# Side-chain replacements in a minibinder against a bacterial P-II family nitrogen regulator

A binder that pairs with an exposed β-strand faces two chemical problems: it must satisfy the strand's backbone hydrogen bonds and fit side chains against the surfaces on either side. On this bacterial P-II family nitrogen regulator, the strand lay between a helix and the rest of a sheet.

Target sequence: MPLTQRKLVTIIAESALESLLVRDLKRLGVSGYTVADVRGEGARGKRKGDWDQNRTICLTSICQSPLAHAILDHLAATYFEDYAIVAYLSDVDVHRANKF

Starting 70-residue binder: MSLVVRDENDRIVLLIFNPKIEADEDGLIVRVKGLVIRLRVDDDGKVTVQFENSDPIPIVGSNGKITIES

In silico complex, binder last:
């Protein structure tokens, strides 16, 4: 099966933004997305009842170029400088491109 | 303050809000909320993003310019 090139949108942000970012992606029309978060039992270990909402999520979506650029434009226009957001585009080769 | 990379059509292809930026001989070190990334311009003139313990990722369509925008 031939590979088709698509864009991978990667958004790294504070976990408090997860529901807003997911809502934005759905409204912009992504076909799907993945969320991963970093929850540490790091060097100090997780404590009972630790609810630290400053944790970071990594949200990714594979989509066609016009939608990928629209997502970054939306982030730049919508979110304020007090939020911690890193977003960028990369190329990926995918099978079954009609799903993206 | 935002750090921005744009492509040849002036579209944003990398966006970082509120970064802390240092420079060394290998490029920029950018810190966001404990995340540490290195930005470089490679031999082809593309901006690359490198997370700790990972390979560099070239930013699609970048023209080798990194700007600070307000």
């Amino acid at each position: 099966m031939p590979l088709t090139q698509r864009k991978l949108v990667t958004i790294i942000a504070e976990s408090a933004l997860e529901s807003l970012l997911v809502r934005d992606l759905k409204r912009l029309g992504v076909s799907g997305y993945t969320v991963a978060d970093v929850r540490g039992e790091g060097a100090r270990g997780k404590r009972k009842g630790d609810w630290d909402q400053n944790r970071t999520i990594c949200l990714t979506s594979i989509c066609q170029s016009p939608l990928a650029h629209a997502i970054l434009d939306h982030l730049a226009a919508t979110y304020f400088e007090d939020y911690a957001i890193v977003a960028y585009l990369s190329d990926v080769d995918v099978h079954r491109a009609n799903k993206f | 303050m935002s750090l921005v990379v744009r492509d040849e059509n002036d579209r944003i292809v990398l966006l970082i809000f509120n970064p802390k930026i240092e420079a060394d001989e290998d490029g920029l070190i950018v810190r966001v909320k404990g995340l540490v990334i290195r930005l470089r311009v490679d031999d082809d003139g593309k901006v690359t993003v490198q997370f700790e313990n990972s390979d560099p990722i070239p930013i699609v369509g970048s023209n080798g310019k990194i700007t600070i925008e307000s």

In the starting model, binder Val13, Leu15 and Phe17, on strand 2, formed backbone hydrogen bonds with target Leu89, Ala87 and Ile85, respectively. All structures and outcomes were computed, and none was checked by experiment. Each mutant carried replacements in the binder and was compared with the template, the best design up to that point.

## 1. Phe17Ala and Arg40Val

This mutant ranked level with the starting template, which was kept. Ala17 preserved the backbone bond to target Ile85 but gave up the ring's contacts with Tyr79, Phe80 and Ile85. Binder position 40 stayed off the interface. New hydrogen bonds, including those from binder Asn18 to the backbone of target Phe80 and Tyr83, may have compensated.

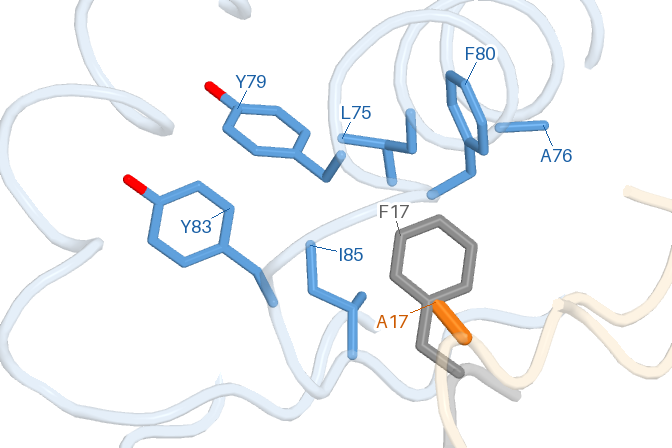
Phe17Ala near target Tyr79, Phe80 and Ile85, with the old side chain gray, the new one orange and target residues blue. Dashes in these pictures mark polar contacts in a single prediction; only those that persist from model to model count as bonds in the text.

## 2. Val13Leu and Ile59Lys

The pair was predicted to destabilize the complex greatly and was discarded. Binder Val13 had paired with target Leu89, and Ile59, on strand 7, had rested against target Tyr88. The mutant could not be placed reliably on the target. Losing a strand-favoring, β-branched residue at either position could have contributed.

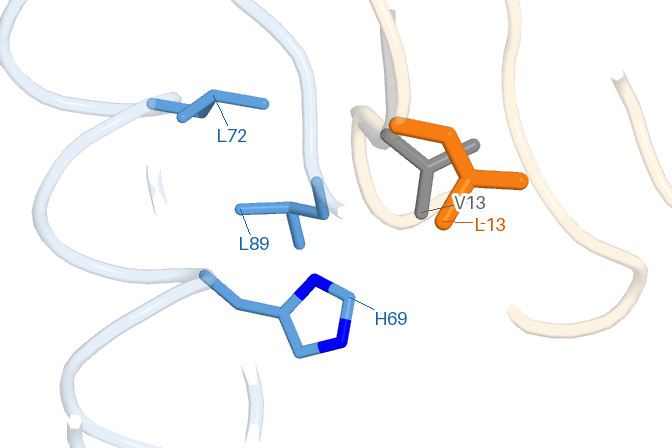
Val13Leu beside target His69, Leu72 and Leu89.

## 3. Leu15Ala and Phe17Gln

A large predicted loss followed, leaving the template unchanged. Both backbone bonds survived, but binder Ala15 no longer reached target helix residues Leu75 and Ala76, and Gln17 retained only Phe80 among the ring's packing partners. Since mutant 1 had tolerated losing that ring, the missing leucine was a plausible cause, although polar glutamine may also have suited this nonpolar surface poorly.

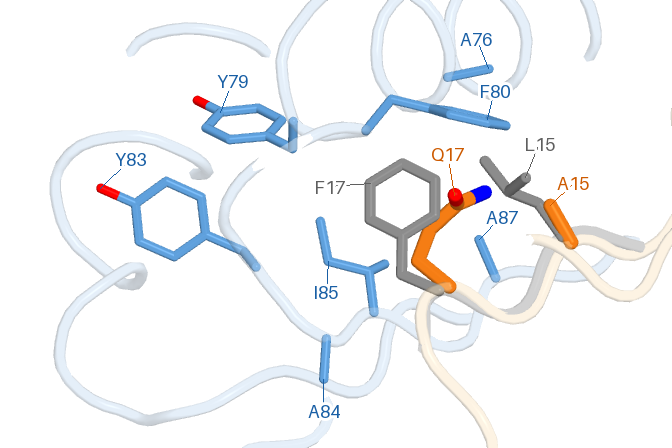
Leu15Ala and Phe17Gln with target Ala76, Tyr79, Phe80, Ile85 and Ala87.

## 4. Ile16Trp and Phe51Trp

The double tryptophan mutant ranked far lower and was dropped. Binder Ile16 had covered target Val86, while Phe51, on strand 6, had met target Ile12 and Tyr88. No dependable binding arrangement emerged, possibly because one or both indole rings were too bulky for the space between the sheets.

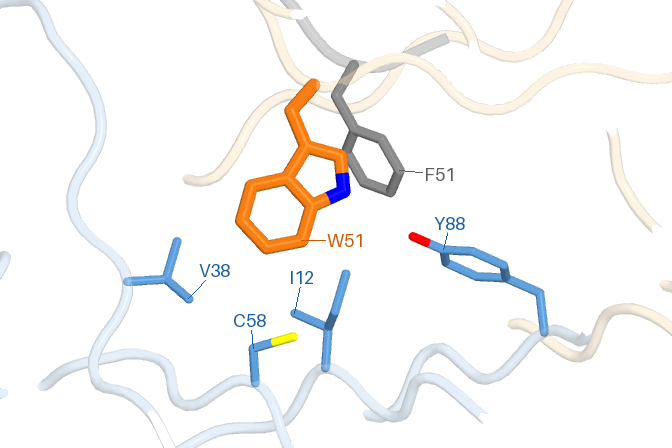
Phe51Trp near target Ile12, Val38, Cys58 and Tyr88.

## 5. Lys33Leu and Pro58Phe

Predicted affinity was higher, and this mutant became the template. In a binder loop, Lys33 had touched only target Ala84, whereas Leu33 lay against Ile12, Ala13, Glu14, Ala84 and Ile85. Phe58 made no lasting contact, and binder Val60 lost its backbone bond to target Leu89, while binder Phe17 gained contact with target Leu75 and Ala76. Better nonpolar burial at position 33 was the likeliest explanation, though it was not isolated.

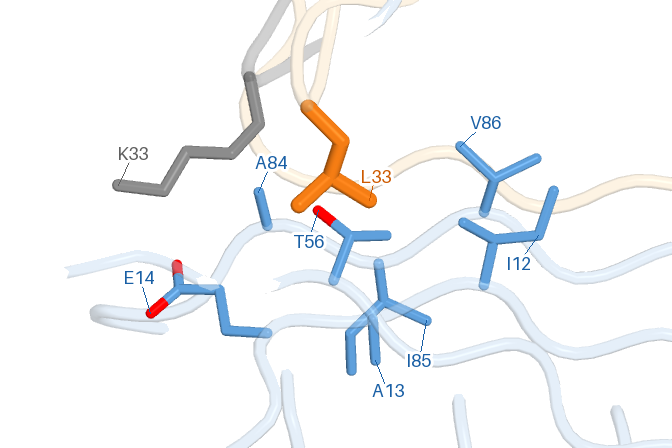
Lys33Leu among target Ile12, Ala13, Glu14, Ala84 and Ile85.

## 6. Arg11Lys and Leu33Lys

These replacements brought a large predicted loss and were not retained. Binder Lys11 touched target His69, as the arginine had. Lys33 formed a salt bridge with target Glu14 but kept only Ala84 from the leucine's packing. Together with mutant 5, this suggested that an ion pair here could not substitute for hydrophobic contact.

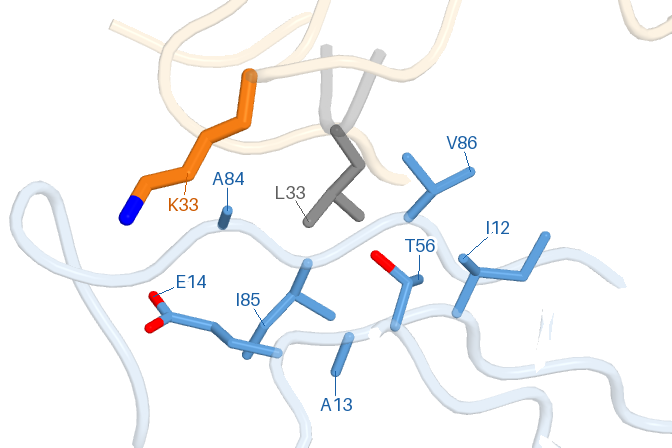
Leu33Lys with target Ile12, Glu14, Ala84 and Ile85.

## 7. Val13Ala and Ile37Ala

The ranking was essentially unchanged, so the template stayed. Binder Ala13 maintained the backbone bond to target Leu89, an interaction that needs no large side chain. Ala37, on strand 5, lost contact with target Val86. That contact appeared dispensable, perhaps because binder Ile16 and Val32 also covered Val86.

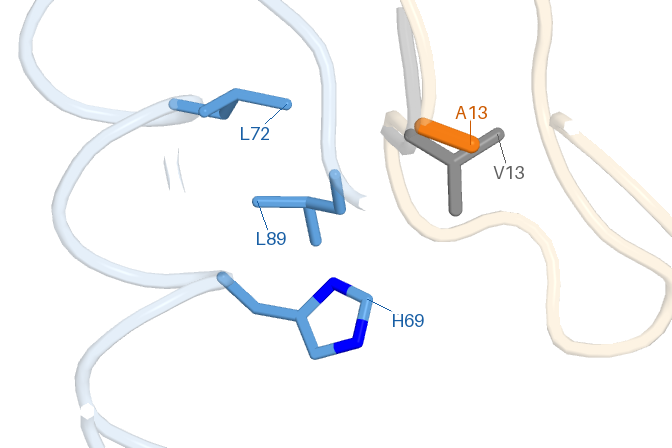
Val13Ala near target His69, Leu72 and Leu89.

## 8. Ile16Leu and Leu35Thr

Predicted affinity was far lower, and neither replacement was kept. Binder Leu16 still touched target Val86, but Thr35, on strand 5, lost the leucine's contact with target Ile12. A shorter, more polar side chain probably left that hydrophobic residue poorly covered, although the altered branching at position 16 may also have mattered.

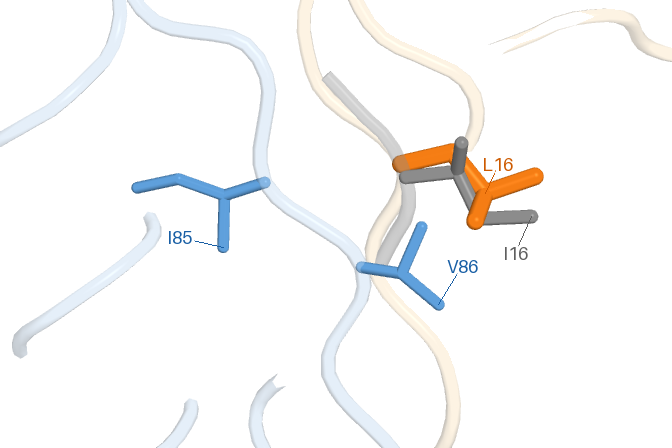
Ile16Leu beside target Ile85 and Val86.

## 9. Val49Ile and Phe58Thr

This combination ranked higher and was adopted as the template. On binder strand 6, Val49 had made no stable target contact, but Ile49, one carbon larger, reached Tyr88. Position 58 remained off the interface, and binder Leu33 lost contact with target Ile85. The added packing offered a plausible explanation, though threonine might also have suited strand 7 better.

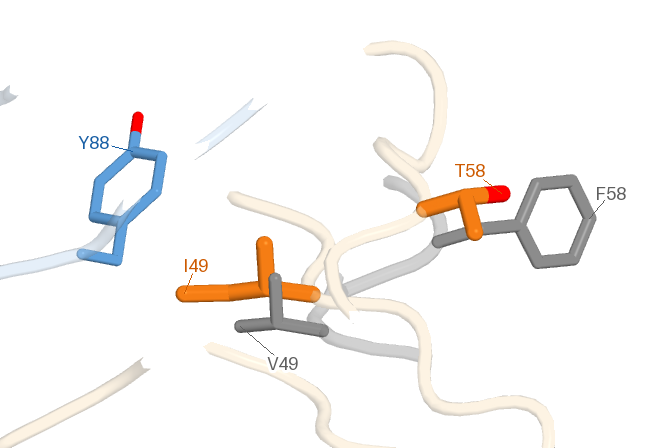
Val49Ile and Phe58Thr, shown with target Tyr88.

## 10. Val13Leu and Leu35Ser

The mutant ranked far below the template and was set aside. Binder Leu13 kept the backbone bond to target Leu89, while Ser35 failed to reach target Ile12. The parallel with mutant 8 pointed to a need for nonpolar bulk at position 35. However, Val13Leu had also accompanied a large predicted loss in mutant 2 and could not be excluded.

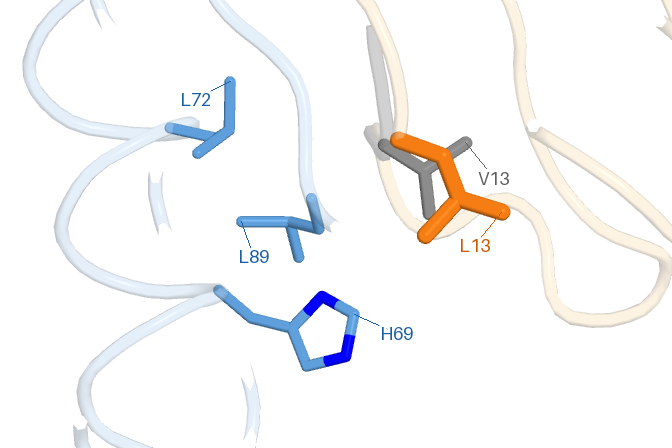
Val13Leu alongside target His69, Leu72 and Leu89.

## 11. Asn18Leu and Leu33Tyr

These loop replacements were predicted to destabilize the complex markedly and were rejected. Binder Leu18 settled against target Tyr83 and Ala84, where asparagine had only grazed Glu81 and Tyr83. Tyr33 added contact with target Thr56 and hydrogen bonds to the backbone of Glu14 and Ala84, but lost Ile12. Binder Ile12 also left target Leu72. The new interactions apparently did not make up for the displaced hydrophobic packing.

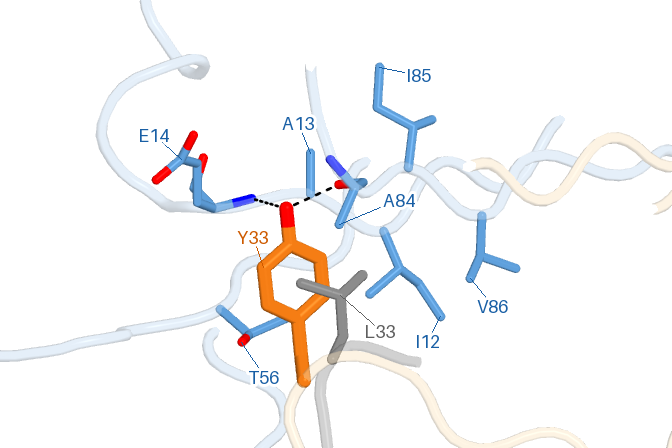
Leu33Tyr among target Ile12, Ala13, Glu14, Thr56 and Ala84.

## 12. Leu15Phe and Phe17Ile

There was no appreciable predicted gain or loss, and the template was retained. Binder Phe15 kept target Leu75 and Ala76 and added packing with Leu72, Ile85 and Ala87. Ile17 withdrew from Leu75 and Ala76, held Tyr79 and Ile85, and reached Phe80. With both backbone bonds intact, the two positions seemed able to redistribute hydrophobic bulk between them.

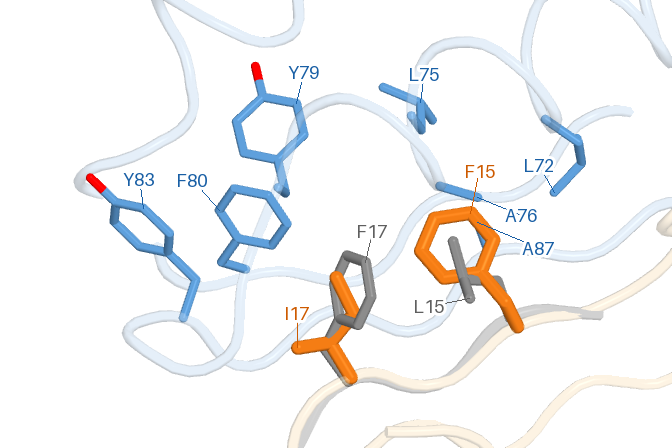
Leu15Phe and Phe17Ile with target Leu72, Leu75, Ala76, Tyr79 and Phe80.

## 13. Leu14Phe and Glu69His

The mutant ranked lower and was not carried forward. On strand 2, binder Phe14 touched target Val86 in addition to the leucine's partner, Tyr88. Binder position 69 made no persistent contact in either form. Binder Leu15 traded target Leu75 for Leu72 and Ala87, hinting at a shifted strand, but the contacts gave no clear explanation.

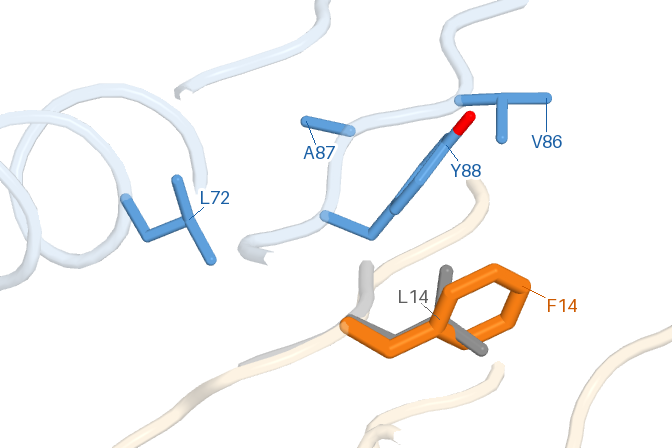
Leu14Phe near target Val86, Ala87 and Tyr88.

## 14. Leu14Tyr and Val32Ile

A large predicted loss resulted, so the template stood. Binder Tyr14 spanned target Val86 and Tyr88, and Ile32, on strand 4, added target Ala84 to its contact with Val86. Binder Phe51 meanwhile lost target Ile12. Enlarging two side chains around Val86 may have crowded the interface.

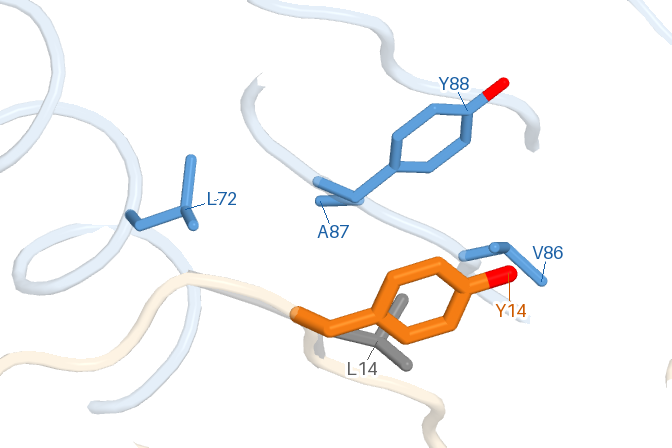
Leu14Tyr beside target Val86, Ala87 and Tyr88.

## 15. Leu14Tyr and Ile49Tyr

Predicted affinity was lower, and the pair was discarded. Binder Tyr14 again met target Val86 and Tyr88, but Tyr49 only brushed Tyr88, against which isoleucine had packed. Binder Phe51 again lost target Ile12. Every mutant with a ring at position 14 had ranked lower, suggesting that leucine fitted better, though each carried a second replacement.

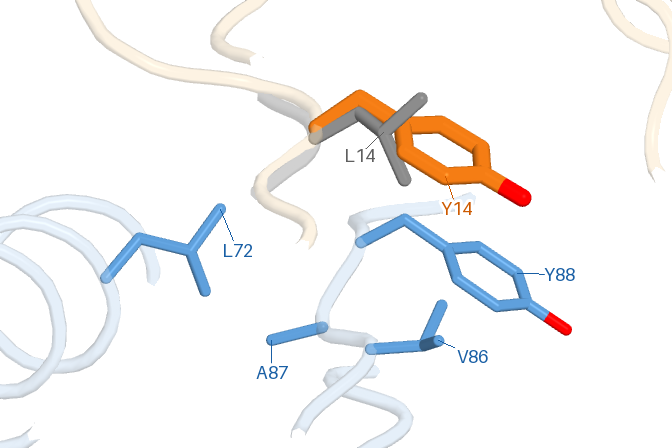
Leu14Tyr with target Leu72, Val86 and Tyr88.

## 16. Leu33Ser and Leu35Phe

This mutant ranked much lower and did not replace the template. Binder Ser33 kept only a marginal contact with target Ala84, abandoning Ile12, Ala13 and Glu14. Phe35 retained target Ile12 and extended to Arg39, Gly40 and Thr56. Loss of Leu33 was the likelier cause, consistent with mutants 6 and 11, although the ring at position 35 could have contributed.

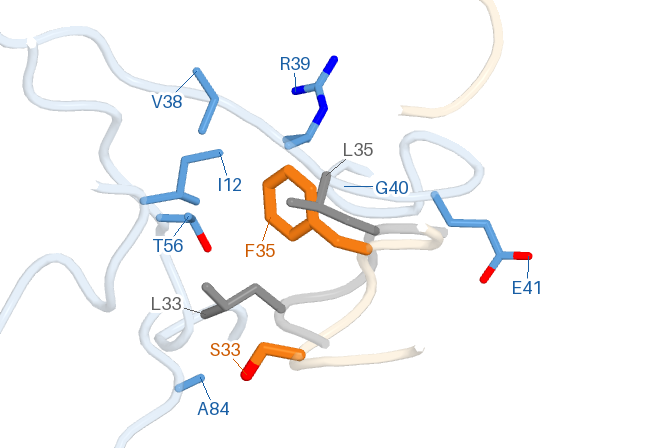
Leu33Ser and Leu35Phe near target Ile12, Arg39, Gly40, Thr56 and Ala84.

## Final design and target preferences

Mutant 9 was the best design overall. It differed from the start by Lys33Leu, Val49Ile and Pro58Thr, ranked far higher, and had a confidently predicted interface.

Final binder sequence: MSLVVRDENDRIVLLIFNPKIEADEDGLIVRVLGLVIRLRVDDDGKVTIQFENSDPITIVGSNGKITIES

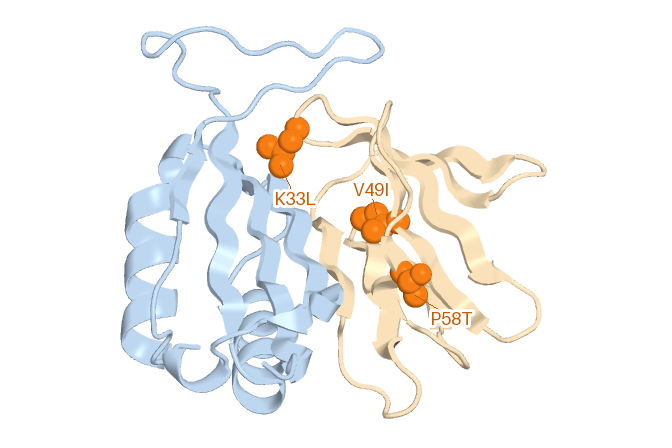
The final complex, with the target pale blue, the binder pale orange and side chains differing from the start as orange spheres.

The predictions favored backbone pairing of binder positions 13, 15 and 17 with target Leu89, Ala87 and Ile85, flanked by hydrophobic packing. Facing the target helix, they favored a substantial nonpolar side chain at binder position 15, either leucine or phenylalanine paired with Ile17. Across the target sheet, they favored binder Leu33 against Ile12, Ala13, Glu14 and Ala84; Leu35 and Phe51 over Ile12; Ile16 and Val32 over Val86; and Leu14 and Ile49 against Tyr88. Alanine was tolerated at binder positions 13, 17 and 37 in the combinations tried.

Because replacements came in pairs, the features to avoid remained inferences: lysine, serine or tyrosine at binder position 33, small polar residues at 35, alanine at 15, leucine at 13, aromatic rings at 14, and tryptophans at 16 and 51 together. Overall, the predictions favored closely fitted, mostly aliphatic side chains over extra bulk or added polar bonds.